Residue replacements in a nanobody designed against a PilZ domain-containing protein

The target is a PilZ domain-containing protein from unclassified Elusimicrobiota.

Target sequence: MSERLYDSYERKYKRASTAILLDMAPVDSLTRKSRGCIVDLSLGGMAVESETDYKMDREILLSINLPIRITGKIVRKEWNTQENLYNYGIEYTKISFFDKLRLKKYVKTLIKLLTGARS

Starting nanobody, numbered sequentially along the chain: EVQLVESGGGLVQAGGSLRLSCAASGFTGRIGLMTWYRQAPGKEREWVAAIFGDIVTDYADSVKGRFTISRDNSKNTVYLQMNSLKPEDTAVYYCNVIRYRLRRPPLEYWGQGTQVTVSS

A model of the two together, with the target as the first chain:
Amino acid sequence: MSERLYDSYERKYKRASTAILLDMAPVDSLTRKSRGCIVDLSLGGMAVESETDYKMDREILLSINLPIRITGKIVRKEWNTQENLYNYGIEYTKISFFDKLRLKKYVKTLIKLLTGARS
Amino acid sequence: EVQLVESGGGLVQAGGSLRLSCAASGFTGRIGLMTWYRQAPGKEREWVAAIFGDIVTDYADSVKGRFTISRDNSKNTVYLQMNSLKPEDTAVYYCNVIRYRLRRPPLEYWGQGTQVTVSS
């Protein structure tokens, strides 16, 4: 497959734009949105990197453009000195069974895009 | 310094099994996307399997049902269980890690590879 300049730009833009992003807001202050990046995913929760300082035990609305809306509680908080970002562990407190499936499928679709064409 | 070390390769007869490991060190957090690639002599490198977190996995069609990718939650280590091996699975297997970052390009790391040889 030949690589053209515009194809290289499209591939680079896709990788940057397919970081698994979400909006985060405290459930008691929904106008205070911030962006986060999903860095780990389990059955009961996720790990998220964020620039925003949230308190432990804070309940956060997690919104993904599908749309998926999940409420979770911050159960782990660490400062990443290499990236100057917070690493949060979030335990789900409100998520439907169908939104769990949609989230898993969404992440799988993004992984396919990030790893290139599949056979 | 981030390092990826593959292990578990070797010589095995067709129909046999091997378990590859990819140990990641030097990370200060969780690995994001971990992918196995392989490259046979005279061929281009091809994608084999990927895992994100504990629960999102995907496989190339040529290995579905035979290979299983998994992760040790307590370690930055990912495994590839290879069953029902065929001579066409002979290759150097590489692990690859992509770590996504907020508002910055992802970081990408490669291991040095481990040889898998499947004899008839």

All structures and binding effects described here are computed rather than measured.

The first step makes the binder replacements L33Q in CDR1 and G53I in CDR2, and the pair is expected to hurt greatly. Leu33 originally rests against target Ile111, while Gly53 only grazes target Asp40 and Leu41. The variant has no reliable pose, so a lost hydrophobic contact and crowding at position 53 are only possible explanations. The starting design remains the baseline.

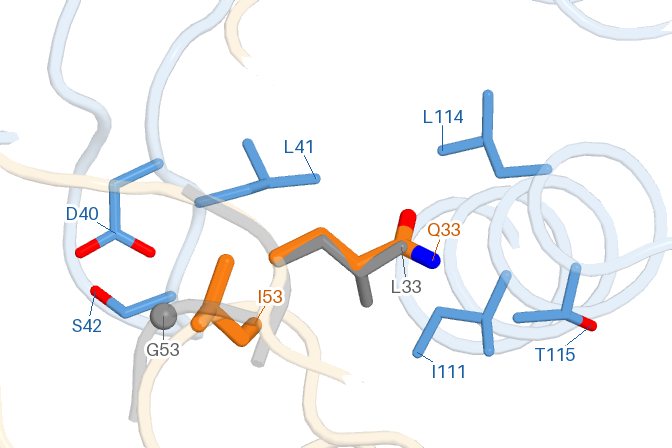
G53I and L33Q near target Asp40, Leu41 and Ile111, with old side chains gray, new ones orange and target residues blue. In every panel, a dashed line is a polar contact in that particular model; some don't hold up in repeat predictions, and the text doesn't count them.

With L33P and the CDR3 replacement R101E, the design ranks far lower. Proline may distort the backbone beside target Ile111, and glutamate puts a negative charge where Arg101 forms a salt bridge with target Glu83. The model cannot place this variant with confidence, leaving both ideas untested.

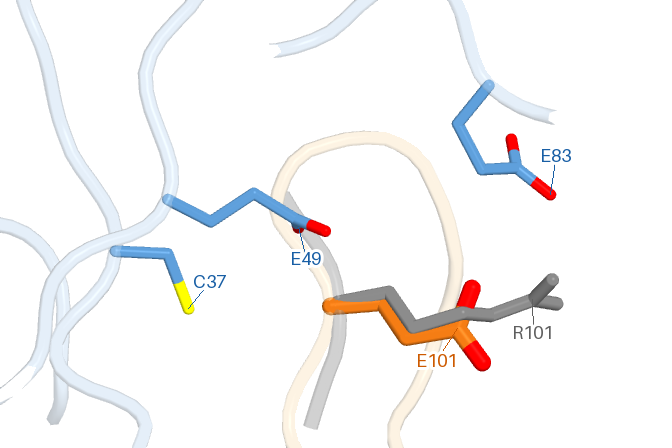
R101E with target Cys37, Glu49 and Glu83.

Combining V56T in CDR2 with R103G in CDR3 leaves predicted affinity about unchanged. Threonine, similar in shape to valine, keeps contact with target Val107 and Ile111 but not Lys108. Glycine gives up the salt bridge to target Glu51. New contacts from binder Leu33 to target Leu114 and Thr115 may compensate, and the baseline stays.

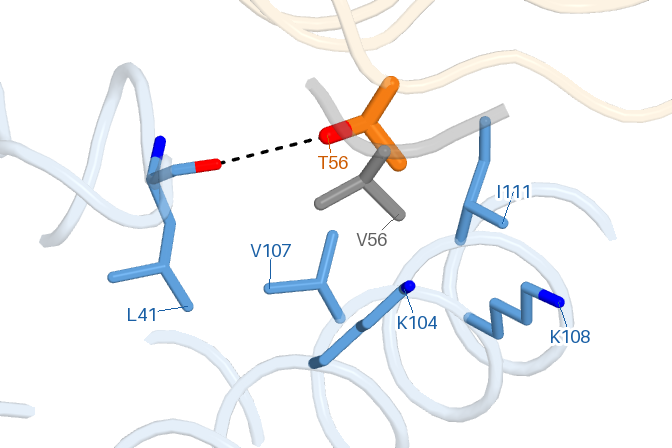
V56T with target Val107, Lys108 and Ile111.

The next step, G32Y in CDR1 with I55T in CDR2, ranks about level with the baseline. Tyr32 packs against target Val39 and hydrogen-bonds to Glu49, where glycine offers little. Thr55, however, loses most of isoleucine's contact with target Leu41, Ser42 and Leu43. Gain and loss may cancel, and neither replacement is kept.

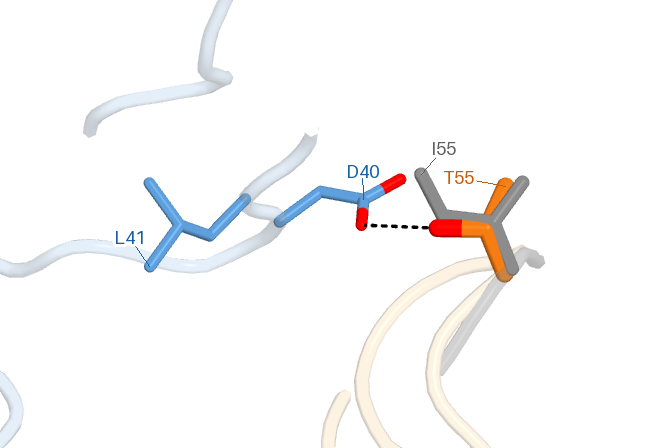
I55T near target Asp40 and Leu41, with the old binder superposed on the new pose.

Y100F and E108D, both in CDR3, are together expected to enhance affinity. Without its hydroxyl, the ring at position 100 moves from target Ala19 to Ile20 and stays against Leu114, a nonpolar setting that plausibly suits phenylalanine. The shorter Asp108 loses the salt bridge to target Arg15, which therefore appears dispensable. This design becomes the baseline.

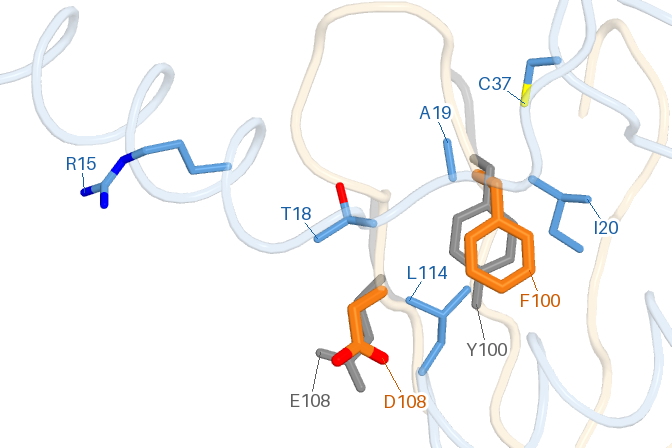
Y100F and E108D with target Arg15, Ala19, Ile20 and Leu114.

A variant carrying G53N and L102T is less likely to bind, by the model. Asn53 hydrogen-bonds to target Asp40 and the Leu41 backbone. In CDR3, Thr102 hydrogen-bonds to target Glu49 but covers less of the surface from Arg35 to Cys37 and around Glu51 than leucine does. The pose shifts and binder Phe52 leaves target Ile38, Val39 and Asp40, suggesting that the new bonds do not repay the lost packing.

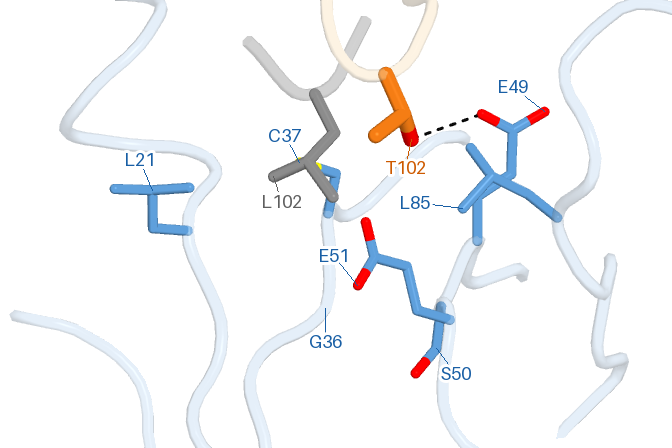
L102T with target Cys37, Glu49, Glu51 and Leu85.

Pairing D54G in CDR2 with R103G is expected to hurt. Gly54 retains the backbone hydrogen bond to target Leu41, while Gly103 again loses the salt bridge to target Glu51. Because R103G is tolerated alongside V56T, that loss is not a sufficient explanation, and added loop flexibility may contribute.

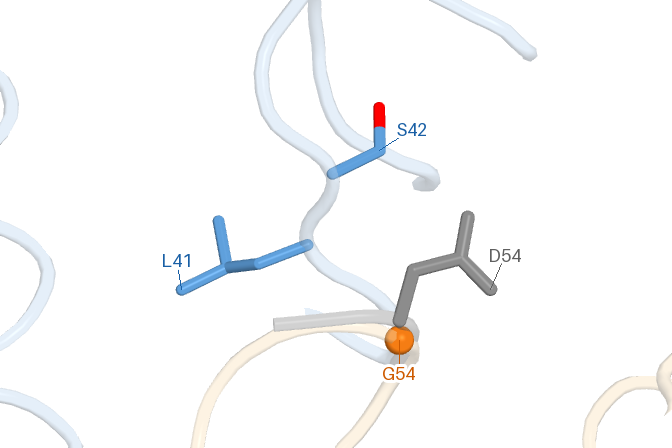
D54G beside target Leu41 and Ser42.

The CDR1 replacements R30N and L33R rank lower than the baseline. Asn30 trades a salt bridge with target Asp40 for a hydrogen bond and no longer reaches target Ala47. Arg33 keeps contact with target Ile111 and hydrogen-bonds to its backbone and to Thr115. Placing a charge against this largely nonpolar helix face may cost more than those bonds return.

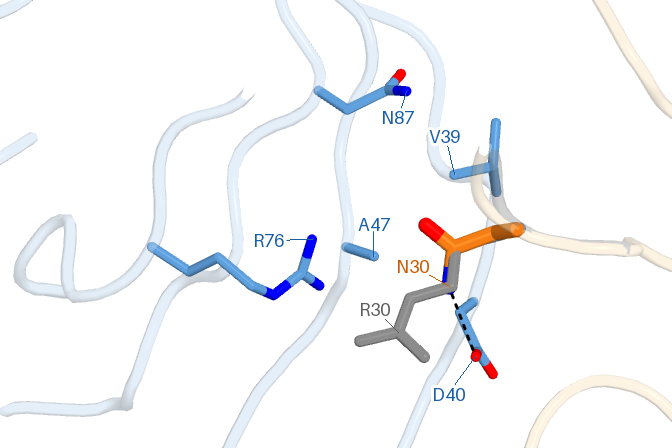
R30N with target Val39, Asp40, Ala47 and Arg76.

T28G and R30L, also in CDR1, are expected to reduce affinity. Gly28 loses threonine's hydrogen bond to target Gln82, and Leu30 touches target Ala47 but leaves Val39 and Asp40. Both remove polar contacts, a plausible cause, although CDR2 also loses packing against target Leu43 and Lys108.

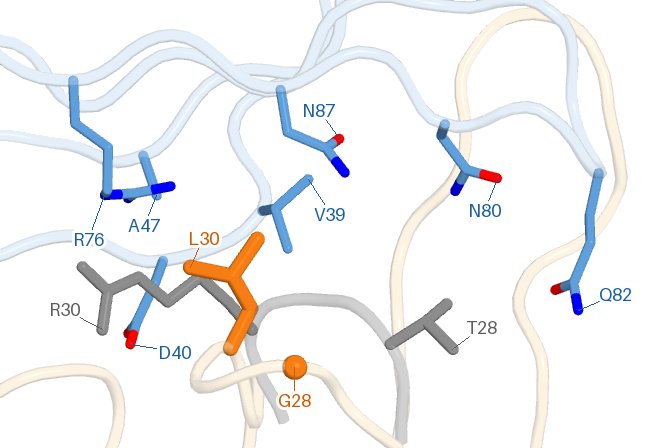
R30L and T28G with target Asp40, Ala47, Arg76 and Gln82.

With V56W and L102T, the design is much less likely to bind, by the model. Trp56 extends beyond valine's contacts with target Val107 and Lys108 to Leu41, Lys104 and Ile111. Thr102 loses leucine's broad packing and holds only a hydrogen bond to the target Glu49 backbone. That loss may matter, and the wider reach of tryptophan does not rescue the design.

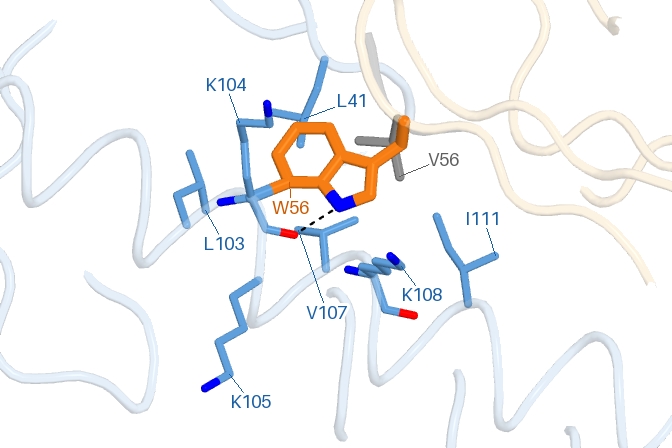
V56W with target Leu41, Lys104, Val107, Lys108 and Ile111.

Introducing R30S and I55D is expected to help. Arg30 pairs with target Asp40 but also lies near the like charge of target Arg76; serine stays against Asp40 and hydrogen-bonds to Arg76 instead. Asp55 gives up target Leu41 and Lys104, remains on Ser42 and Leu43, and hydrogen-bonds to the Leu43 backbone. The new bonds may explain the gain better than charge relief alone, since asparagine and leucine also remove the charge at position 30. Both replacements enter the baseline.

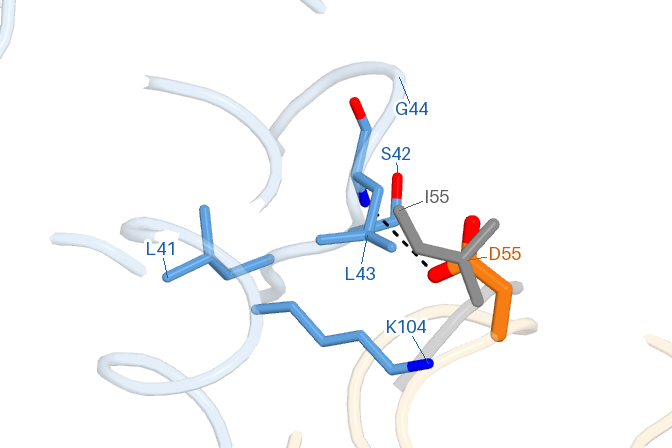
I55D with target Leu41, Ser42, Leu43 and Lys104.

The step combining F52M in CDR2 and R99K in CDR3 ranks higher. Met52 keeps phenylalanine's contacts with target Asp40, Leu41, Val107 and Ile111 but releases Val39 and Leu110. Lys99 largely withdraws from target Val39, which binder Phe100 now contacts. Flexible methionine may fit more easily between the target's strand and helix, though its effect is not isolated. Both are carried forward.

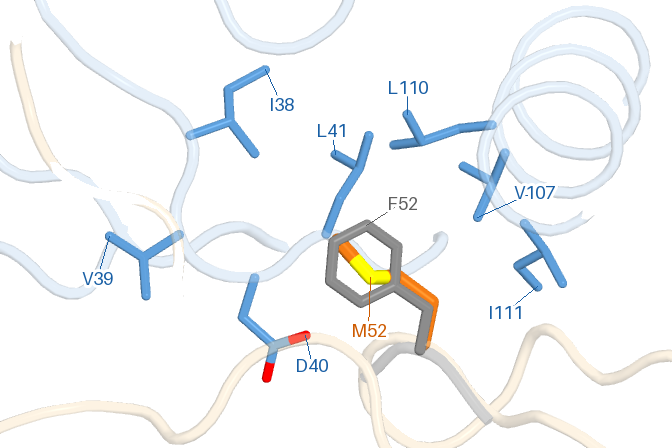
F52M with target Asp40, Leu41, Val107 and Ile111.

M52W with V56W is expected to reduce affinity sharply. Trp52 adds target Ile38, Val39 and Leu110 but loses Ile111, and Trp56 spreads from target Leu43 and Val107 onto neighbors including Leu103 and Lys104. The salt bridge between binder Asp58 and target Lys112 disappears. Two bulky rings may prevent CDR2 from seating well.

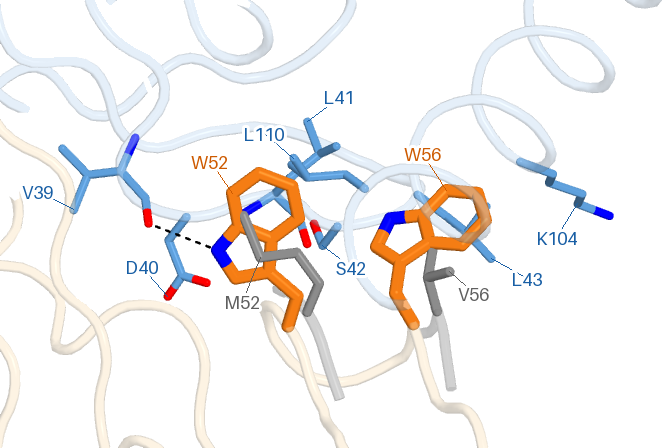
M52W and V56W with target Val39, Leu41, Leu43, Lys104 and Leu110.

G53E and the CDR3 replacement P105I together rank far lower. In the baseline, the Gly53 backbone hydrogen-bonds to target Asp40 and Leu41, and Pro105 lies against target Tyr9. No dependable pose emerges. Glutamate could crowd or repel Asp40, and removing proline could loosen the loop.

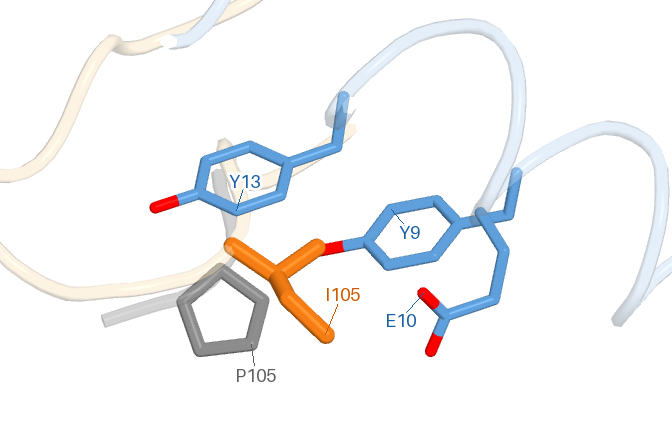
P105I near target Tyr9, Glu10 and Tyr13, with the variant superposed on the baseline pose.

The combination of M52F and V56D is expected to hurt severely. It restores the ring at position 52 and puts a charge where valine meets target Leu43 and Val107. Burying aspartate there is probably costly, but the pose is too uncertain to show it.

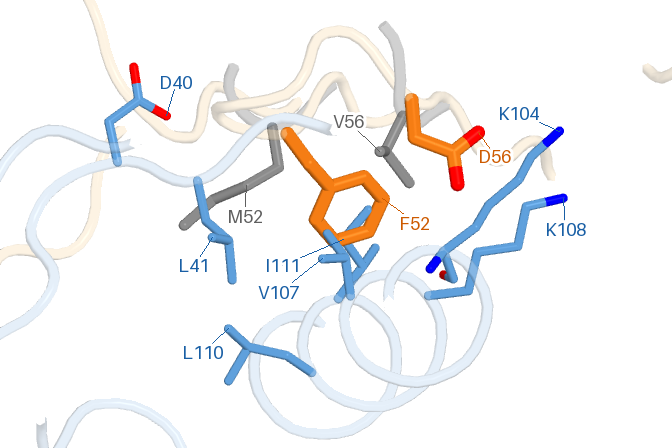
M52F and V56D near target Leu41, Val107 and Ile111, with the variant superposed on the baseline pose.

With M52L and V56I, the design is less likely to bind, by the model. Leu52 keeps target Asp40, Leu41 and Val107 but misses Ile111, while Ile56 adds target Ser42 to valine's contacts. Binder Asp58 again loses its salt bridge to target Lys112, suggesting that this region is sensitive to shape even among nonpolar side chains.

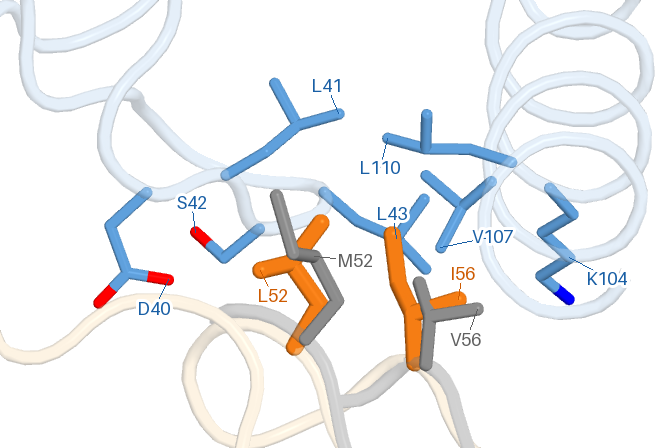
M52L and V56I with target Leu41, Ser42, Leu43 and Val107.

M52F paired with V56T ranks far lower and yields no trustworthy pose. It alters both residues that pack against target Val107. Phe52 and Thr56 are tolerated together in the starting background, so their effect seems to depend on the intervening replacements, and no contacts are available to explain how.

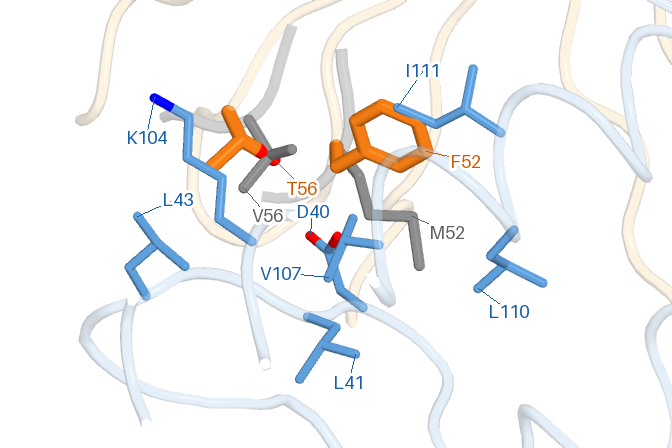
M52F and V56T near target Leu41, Leu43, Val107 and Ile111, with the variant superposed on the baseline pose.

The best design carries R30S, F52M, I55D, R99K, Y100F and E108D. It ranks far higher than the start, and its interface is predicted with confidence.

Final sequence: EVQLVESGGGLVQAGGSLRLSCAASGFTGSIGLMTWYRQAPGKEREWVAAIMGDDVTDYADSVKGRFTISRDNSKNTVYLQMNSLKPEDTAVYYCNVIKFRLRRPPLDYWGQGTQVTVSS

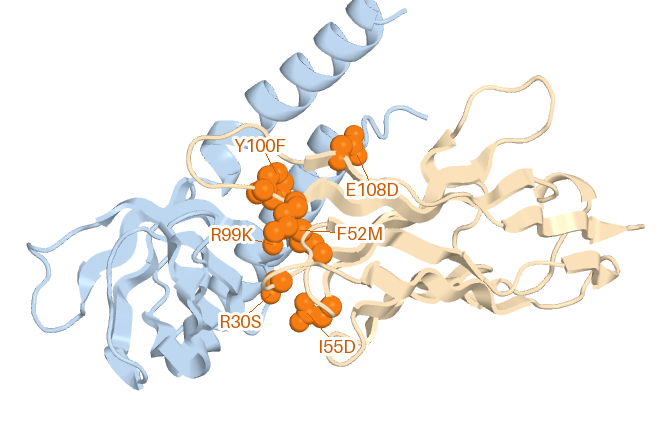
The final complex, with the target pale blue, the binder pale orange and side chains that differ from the start as orange spheres.

For this target, the predictions favor nonpolar side chains of moderate size against the helix bearing Val107, Ile111 and Leu114, supplied by binder Leu33, Met52, Val56 and Phe100. Along target Asp40 to Leu43, they favor small or polar partners: serine at binder position 30, glycine at 53 for close backbone pairing, and aspartate at 55. Binder Leu102 covers the surface around target Cys37 and Leu85, and Pro105 and Pro106 meet target Tyr9 and Tyr13. Salt bridges join binder Asp58, Arg71, Arg103 and Arg104 to target Lys112, Asp40, Glu51 and Glu83, respectively.

The predictions disfavor designs with a side chain at binder position 53, polar residues or proline at 33, threonine at 102, or tryptophan or aspartate at 56. Because every replacement is made in a pair, these preferences remain inferences, but they indicate that fit matters more here than additional contacts.